The antibody Fv examined here covers a largely helical surface of a bacterial DUF5615 domain-containing protein. Nonpolar side chains and a histidine line a helix near the target's N-terminus, and a second helix and neighboring segments add several glutamates.

Target sequence: MKFLADENVPLPSAVLLRHLGWNVRHIAEDCPSEKDSAVMKIARDEERILITFDRDYGELIFKRMLPSPAGIIYLRFEPYYPSEAGEIIAGLIETGKINFMGKFTVIRNDGHIRQRPLPV

Starting Fv: VH: QVQLKQSGAELVRPGASVKLSCKASGYTFTSSLINWLKKRPGQGLEWIARIYPRNGKAYYNENFKDKATLTAEKSSSNVYMQLSSLTSEDSAVYFCARVGDFYDPDLPLTLIVWGTGTTVTVSS VL: DIVMTQSQKFMSTSGGDRVSITCKTSQNVYNFVAWFQQKPGQSPKLLIYSNTNRYTGVSDRFTGSGSGTEFIFTISYAQSEDLADYFCHQSRGAVLTFGAGTKLELK

Backbone model:
Amino acid sequence: MKFLADENVPLPSAVLLRHLGWNVRHIAEDCPSEKDSAVMKIARDEERILITFDRDYGELIFKRMLPSPAGIIYLRFEPYYPSEAGEIIAGLIETGKINFMGKFTVIRNDGHIRQRPLPV
Amino acid sequence: QVQLKQSGAELVRPGASVKLSCKASGYTFTSSLINWLKKRPGQGLEWIARIYPRNGKAYYNENFKDKATLTAEKSSSNVYMQLSSLTSEDSAVYFCARVGDFYDPDLPLTLIVWGTGTTVTVSS
Amino acid sequence: DIVMTQSQKFMSTSGGDRVSITCKTSQNVYNFVAWFQQKPGQSPKLLIYSNTNRYTGVSDRFTGSGSGTEFIFTISYAQSEDLADYFCHQSRGAVLTFGAGTKLELK
């Protein structure tokens, strides 16, 4: 699995995921201030799962029908500390119960998770 | 009170193996990473590997993947590093070091606590 | 691997002066820079993390600065207990790397 962290994801979460063995890019490191459509194109072209706090990616995929990346993780909560997003994602992968590939995944801070298939 | 206690000095022959230990105390063993580092005189520190004690997964520097093997024992809060096929190039001081707890926003995610160090001497 | 370069192998002080040590990196490491002090026979001690933050209990005589690929560690008023080896470190990458160190000596 490869990830792309959106600019709104704290850099420490991306670095934690790297230290845990995943290939992670962060928009702020490479392409700061990119529009959502450009971020999604990068994730699609590199076959990365996009991580974001921005709700607008659902509209881009399901309403405006832009081509899908490898997956989307929409974090729907206010983070308490910079590495929290990274820890939550790592923990979910470790359970073996969640597959992010091909899915639009919504994660809330109460542990509630919803997934729907991305359009092919 | 956070401590990493390392095993004592080792004098070993070429071709042998050695197992170094790092005992953690004073923090939640499973909510952090432990890294191993090599120090030779006149050289900078080299990162060998890290282990996540919660799941026992280890991540290696490519240069050490055939030299070092990391394990963790949650029941005793120990991390071990086995060094195999020892040569004179393996003579060094070896440190374990931990990062801050993942769940504590006041602790940095860098090498905040270092072990006491273990000197390994490989002699013919 | 991200290369950390400390071109100054030795620095001299006559006491009470300002000492600055430079660390250059082969690529941008953002604020994932730390500075360590190591005295003979001792373990490294964290002084500065996240480029500019002093770790708990560290004297305010020690500061970190810089950005991008050039980082500076400064002792504002060098004292005899500051005679040690100082090295930079980056944690941005999956492979942790370190500067070779700068030994602070008495002039």
């Amino acid at each position: 699995m490869k990830f792309l962290a959106d600019e709104n994801v704290p850099l420490p979460s991306a670095v934690l995921l790297r230290h845990l063995g995943w290939n992670v890019r962060h928009i702020a490191e490479d392409c700061p201030s990119e529009k959502d459509s450009a971020v999604m194109k990068i994730a699609r072209d590199e076959e990365r799962i996009l991580i974001t706090f921005d709700r607008d990616y659902g509209e881009l995929i399901f309403k405006r029908m832009l081509p899908s990346p490898a997956g989307i993780i929409y974090l729907r909560f206010e983070p308490y500390y910079p590495s929290e997003a990274g820890e939550i994602i790592a923990g979910l992968i470790e359970t073996g119960k969640i597959n992010f590939m091909g899915k639009f995944t919504v994660i809330r801070n109460d542990g509630h998770i919803r997934q729907r298939p991305l359009p092919v | 009170q956070v401590q990493l206690k390392q095993s004592g000095a080792e004098l070993v022959r070429p071709g042998a193996s050695v197992k170094l230990s790092c005992k953690a105390s004073g923090y939640t063993f499973t909510s952090s990473l432990i890294n191993w580092l090599k120090k030779r005189p006149g050289q900078g520190l080299e990162w060998i590997a890290r282990i996540y004690p919660r799941n026992g997964k280890a991540y290696y520097n490519e240069n050490f993947k055939d030299k070092a093997t990391l394990t963790a024992e949650k029941s005793s809060s120990n991390v071990y590093m086995q060094l195999s096929s020892l040569t004179s190039e393996d003579s060094a001081v070896y440190f374990c070091a931990r990062v801050g707890d993942f769940y504590d926003p006041d602790l940095p995610l860098t090498l905040i606590v270092w072990g006491t160090g273990t000197t390994v001497t490989v002699s013919s | 691997d991200i290369v950390m370069t400390q071109s100054q192998k030795f620095m001299s002080t006559s006491g009470g002066d300002r000492v600055s040590i430079t660390c250059k990196t082969s690529q941008n490491v953002y604020n994932f820079v730390a500075w360590f002090q190591q005295k003979p026979g001792q373990s490294p001690k964290l002084l500065i993390y996240s480029n500019t933050n002093r770790y708990t209990g560290v004297s305010d005589r020690f500061t970190g600065s810089g950005s991008g690929t050039e980082f500076i560690f400064t002792i504002s008023y060098a004292q005899s207990e500051d005679l040690a080896d100082y090295f930079c470190h980056q944690s941005r990458g999956a492979v942790l790397t370190f500067g070779a160190g700068t030994k602070l000596e008495l002039k």

All structures and binding effects described here are computed predictions, not measurements. HC and LC denote the antibody's heavy and light chains, numbered sequentially along each chain. Each trial mutates the template, the best design so far, and is compared with it.

## Trial 1: HC Y103K

HC Y103K, in CDR-H3, is predicted to boost binding and is carried forward. Lysine lies against target Tyr81, as tyrosine does, while HC Asn55 loses its hydrogen bond to target Glu94. These contacts do not explain the gain. A positive charge may suit the vicinity of target Glu87, although no salt bridge is seen.

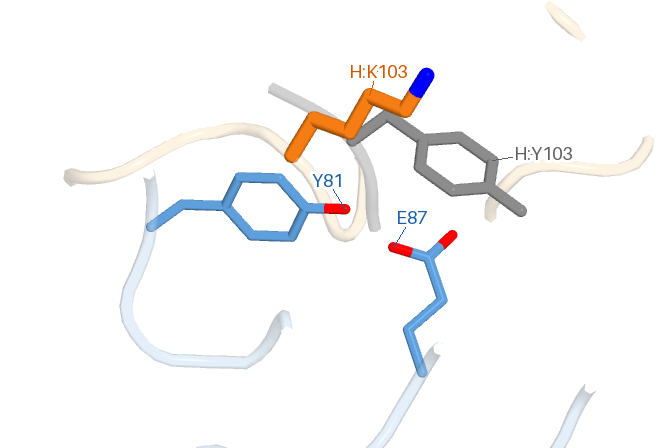
HC Y103K near target Tyr81 and Glu87, with the old side chain in gray, the new one in orange and target residues in blue. In every panel, a dashed line is a polar contact in that particular model; the description keeps to bonds found in a majority of the models.

## Trial 2: HC F102Y

With HC F102Y, also in CDR-H3, predicted binding is weaker, so phenylalanine stays. Either ring rests on target Leu16 and Glu87, and the backbone hydrogen bond to target Ser83 persists. The contacts offer no clear cause, but the added hydroxyl may shed water without finding a partner.

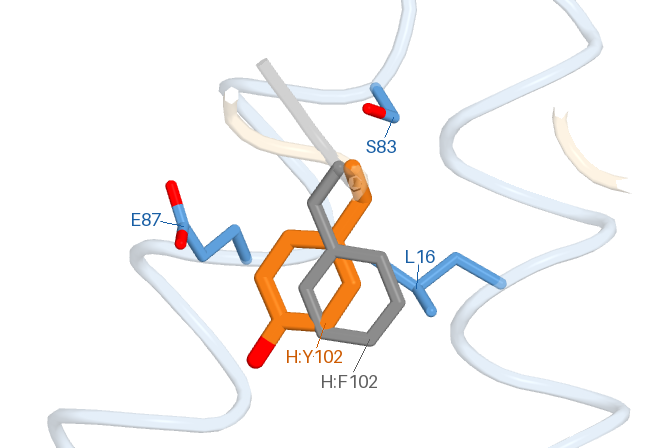
HC F102Y beside target Leu16, Ser83 and Glu87.

## Trial 3: HC P108G

The CDR-H3 mutation HC P108G ranks worse and is dropped. Neither residue makes a lasting contact with the target, yet LC Tyr30 loses its hydrogen bond to the backbone of target Glu29. Proline restricts a backbone and glycine frees it, so the proline may help by holding the loop in shape.

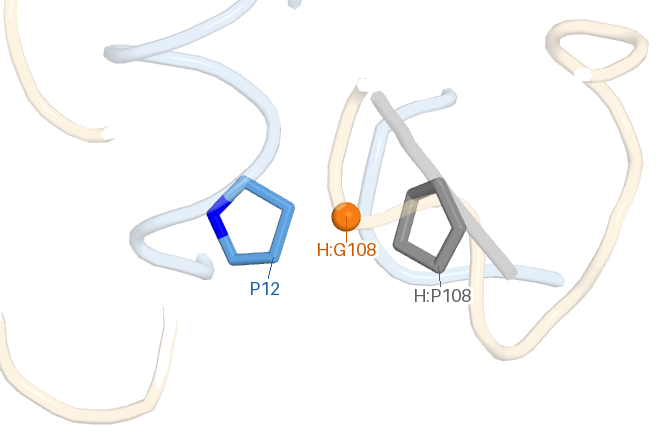
HC P108G near target Pro12.

## Trial 4: HC R50L

HC R50L, in CDR-H2, is predicted to diminish binding sharply, and the template is unchanged. Arginine lies against target His19 and hydrogen-bonds to its backbone. Leucine is shorter and its side chain cannot donate a hydrogen bond. The variant cannot be placed reliably on the target, which suggests that arginine helps anchor the Fv.

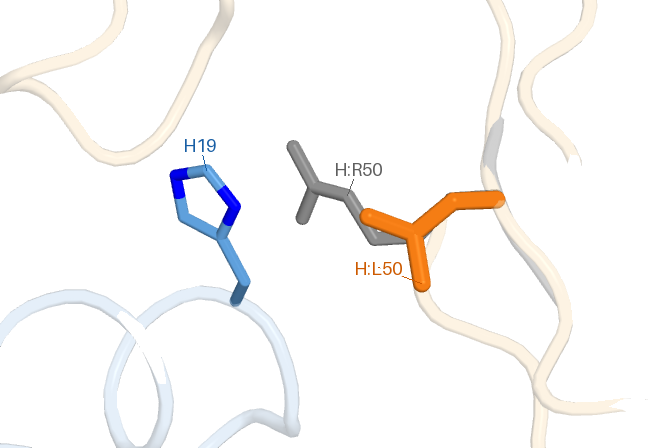
HC R50L near target His19, with the variant overlaid on the template's pose.

## Trial 5: LC G93S

LC G93S, in CDR-L3, leaves predicted binding about the same and is not adopted. Both residues hydrogen-bond to target His19 through their own backbone. That bond needs no side chain, and serine adds no new contact.

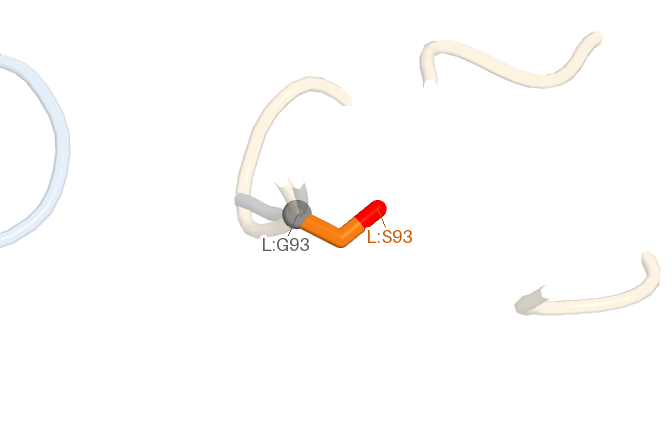
LC G93S, with no target residue close enough to be drawn.

## Trial 6: HC N55R/P108W

HC N55R/P108W, spanning CDR-H2 and CDR-H3, is computed to be highly unfavorable and is discarded. HC Asn55 only lies against target Glu94, whereas arginine adds a salt bridge and a hydrogen bond to its backbone. Tryptophan reaches target Pro12, Leu16 and Ser83, where proline has no stable contact.

The richer contacts do not account for the result, and neither mutation can be singled out. Losing the proline's rigidity is one possible cause, consistent with trial 3.

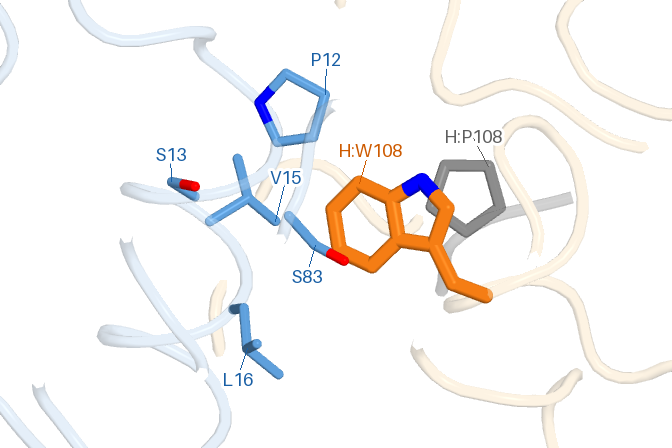
HC P108W among target Pro12, Ser13, Val15, Leu16 and Ser83.

## Trial 7: HC Y59Q/L109N

Predicted binding is much weaker with HC Y59Q/L109N, and neither mutation is kept. In the template, Tyr59 of CDR-H2 covers target Leu20 and Gly21 and hydrogen-bonds to the Leu20 backbone. Leu109 of CDR-H3 sits on target Val15, Leu16 and His19.

The variant adopts a different pose, with the glutamine against target Tyr80 and the asparagine against target Pro12 and Pro82. Polar amides probably suit the original, largely nonpolar patch poorly, though their separate effects are unknown.

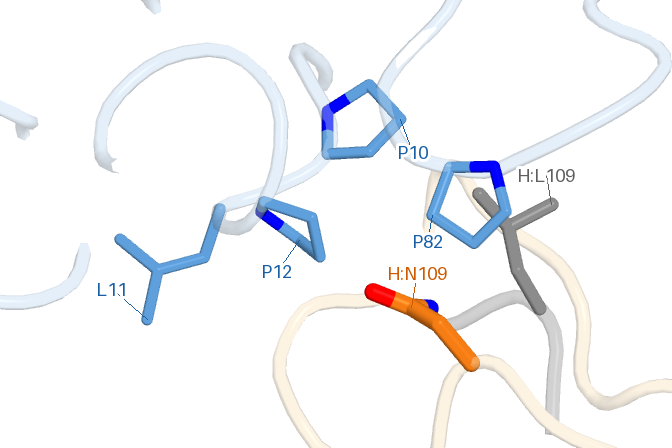
HC L109N near target Pro10, Leu11, Pro12 and Pro82, with the template overlaid on the variant's pose.

## Trial 8: HC L33F and LC Y30F

Together, HC L33F in CDR-H1 and LC Y30F in CDR-L1 are predicted to stabilize the complex, and both enter the template. HC Leu33 touches only target Leu20, while the larger phenylalanine also reaches Leu16 and His19. LC Phe30 stays against target Glu29 but lacks the tyrosine's hydrogen bond to that residue's backbone and, in this model, its contact with target Leu11.

Elsewhere, HC Asn55 regains its hydrogen bond to target Glu94, and HC Phe102 loses its backbone bond to target Ser83. Fuller coverage of the helix is a plausible source of the gain, but neither mutation is tested alone.

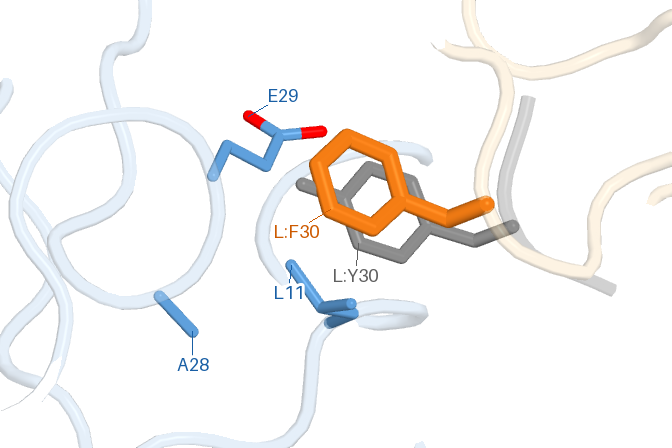
LC Y30F beside target Leu11, Ala28 and Glu29.

## Trial 9: HC F102L/L109F

HC F102L/L109F ranks about level with the template, which stays as it is. HC Leu102 keeps target Leu16, gives up Glu87 and recovers the backbone hydrogen bond to Ser83. HC Phe109 extends the leucine's contacts with target Val15 and Leu16 to Pro12 and His19. Both positions remain hydrophobic, so the mutations may each be tolerated or may offset one another.

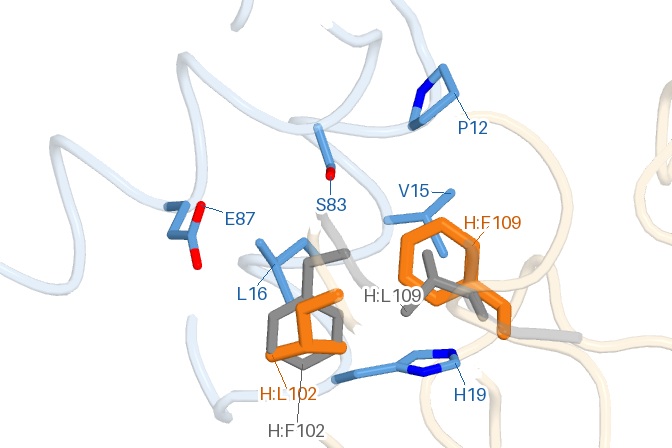
HC F102L/L109F among target Pro12, Val15, Leu16, His19, Ser83 and Glu87.

## Trial 10: LC R92Y

LC R92Y, in CDR-L3, ranks better and becomes part of the template. Arginine forms a salt bridge with target Glu29 but also brings its positive charge close to target Arg18. Tyrosine lies against target Val15, Arg18 and Glu29, hydrogen-bonds to Glu29 and preserves the backbone bond to Arg18. LC Phe30 now also touches target Ala28, and LC Ala94 meets target Arg18.

Relief of repulsion and added packing probably outweigh the lost salt bridge.

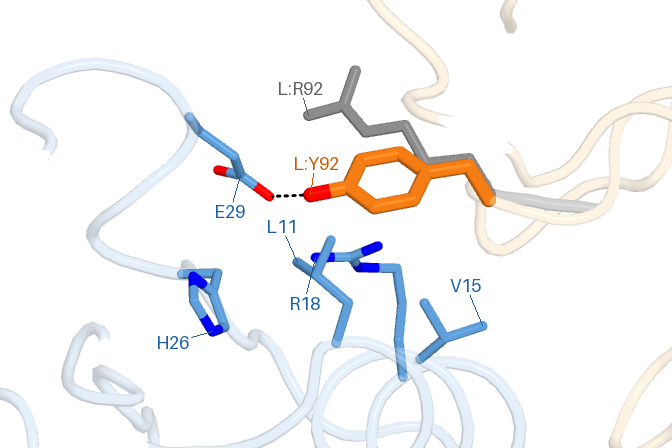
LC R92Y among target Leu11, Val15, Arg18, His26 and Glu29.

## Trial 11: LC Y92E

LC Y92E is predicted to destabilize the complex severely, so tyrosine is retained. The variant has no dependable binding pose from which to read contacts. Glutamate could in principle pair with target Arg18, but it would face target Glu29 and forfeit the ring's packing on Val15. With opposite target charges flanking this position, a neutral aromatic appears to suit it better than either charge.

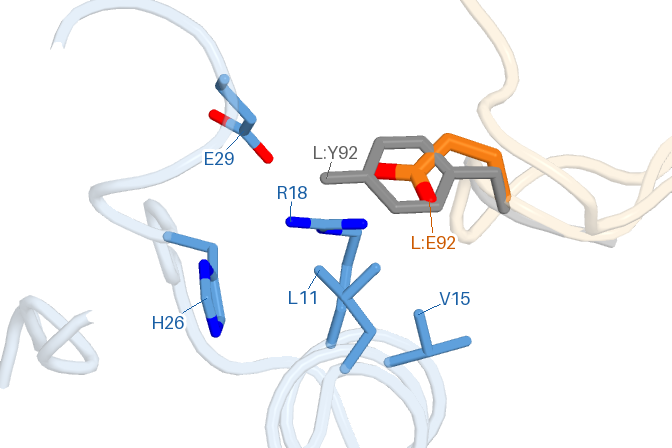
LC Y92E near target Leu11, Val15, Arg18, His26 and Glu29, with the variant overlaid on the template's pose.

## Trial 12: HC F102V

HC F102V is computed to be roughly neutral and is not taken up. Valine loses the ring's contacts with target Leu16 and Glu87, but its backbone hydrogen-bonds to target Ser83. The ring therefore seems dispensable, or its loss is offset by that bond. Tyrosine's cost in trial 2 may then reflect extra length or polarity.

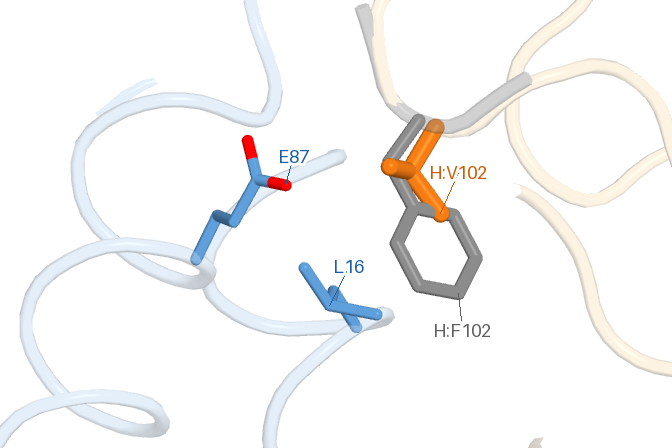
HC F102V near target Leu16 and Glu87.

## Trial 13: HC F33W/Y59I

HC F33W/Y59I is predicted to diminish binding and is set aside. Despite its size, tryptophan contacts only target Leu20, giving up the phenylalanine's contacts with Leu16 and His19. Isoleucine also keeps Leu20 but loses target Gly21 and the hydrogen bond to the Leu20 backbone. HC Lys57 now bonds to that backbone, while HC Tyr52 loses contact with Leu20.

A poorer fit around the end of this helix is a likely cause, and either mutation could be responsible.

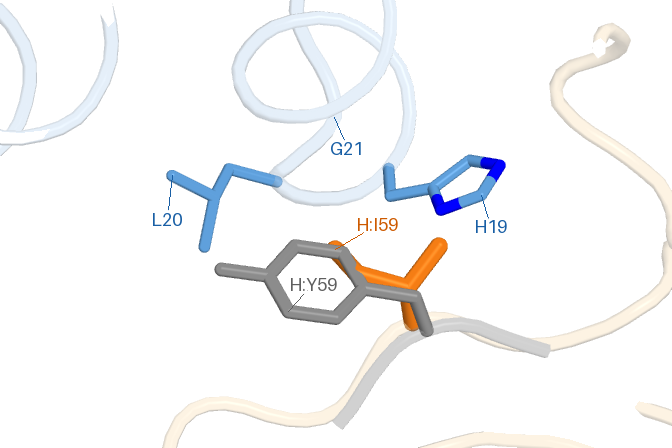
HC Y59I beside target His19, Leu20 and Gly21.

## Trial 14: HC L109F and LC F30Y

The combination of HC L109F and LC F30Y ranks worse, and the template stands. HC Phe109 adds target Pro12 to the leucine's contacts with Val15, Leu16 and His19. The restored LC Tyr30 touches only target Leu11, losing Ala28 and Glu29, and LC Tyr92 no longer lies against target Arg18.

The light-chain losses may explain the decline. However, L109F is never tested alone, and trial 9 could conceal a cost.

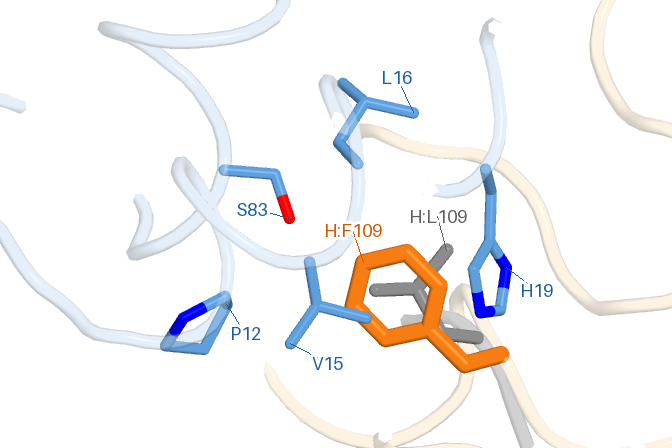
HC L109F among target Pro12, Val15, Leu16, His19 and Ser83.

## The resulting design

The best design, from trial 10, carries HC L33F/Y103K and LC Y30F/R92Y. Its predicted binding is much stronger than that of the starting Fv, and its interface is modelled with confidence.

Final Fv: VH: QVQLKQSGAELVRPGASVKLSCKASGYTFTSSFINWLKKRPGQGLEWIARIYPRNGKAYYNENFKDKATLTAEKSSSNVYMQLSSLTSEDSAVYFCARVGDFKDPDLPLTLIVWGTGTTVTVSS VL: DIVMTQSQKFMSTSGGDRVSITCKTSQNVFNFVAWFQQKPGQSPKLLIYSNTNRYTGVSDRFTGSGSGTEFIFTISYAQSEDLADYFCHQSYGAVLTFGAGTKLELK

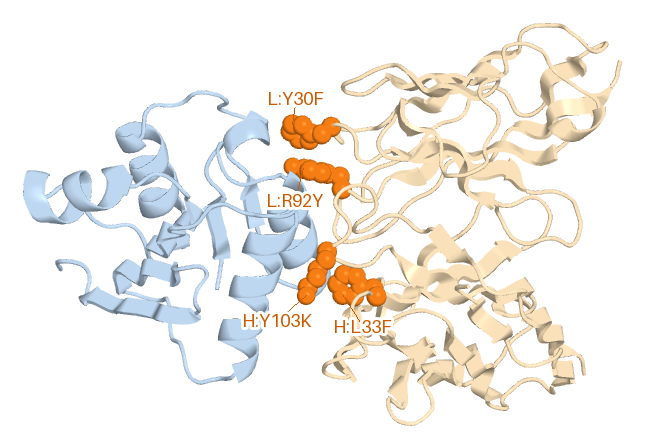
The final complex, with the target in pale blue, the Fv in pale orange and side chains that differ from the start as orange spheres.

## What the target favors

The predictions favor nonpolar coverage of the target helix bearing Leu11, Pro12, Val15, Leu16, His19 and Leu20, supplied by HC Phe33, Tyr52 and Leu109 and LC Phe30 and Phe32. Hydrogen bonds secure the helix end. HC Arg50 and Tyr59 reach the backbones of target His19 and Leu20, respectively, and the backbones of LC Ser91 and Gly93 engage His19.

Between target Arg18 and Glu29, the preferred residue is a neutral aromatic that can hydrogen-bond, LC Tyr92. On the other side of the site, lysine is favored over tyrosine at HC 103, and HC Arg54 pairs with target Glu94, although that pairing is untested. HC 102 tolerates a smaller nonpolar side chain, and HC 108 fares best as proline.

The predictions argue against leucine at HC 50, a charge at LC 92 (especially a negative one), tyrosine at HC 102, and polar amides at HC 59 and 109 together. Bulk or extra contacts alone do not ensure stronger predicted binding, as both tryptophan-containing variants rank worse than their templates.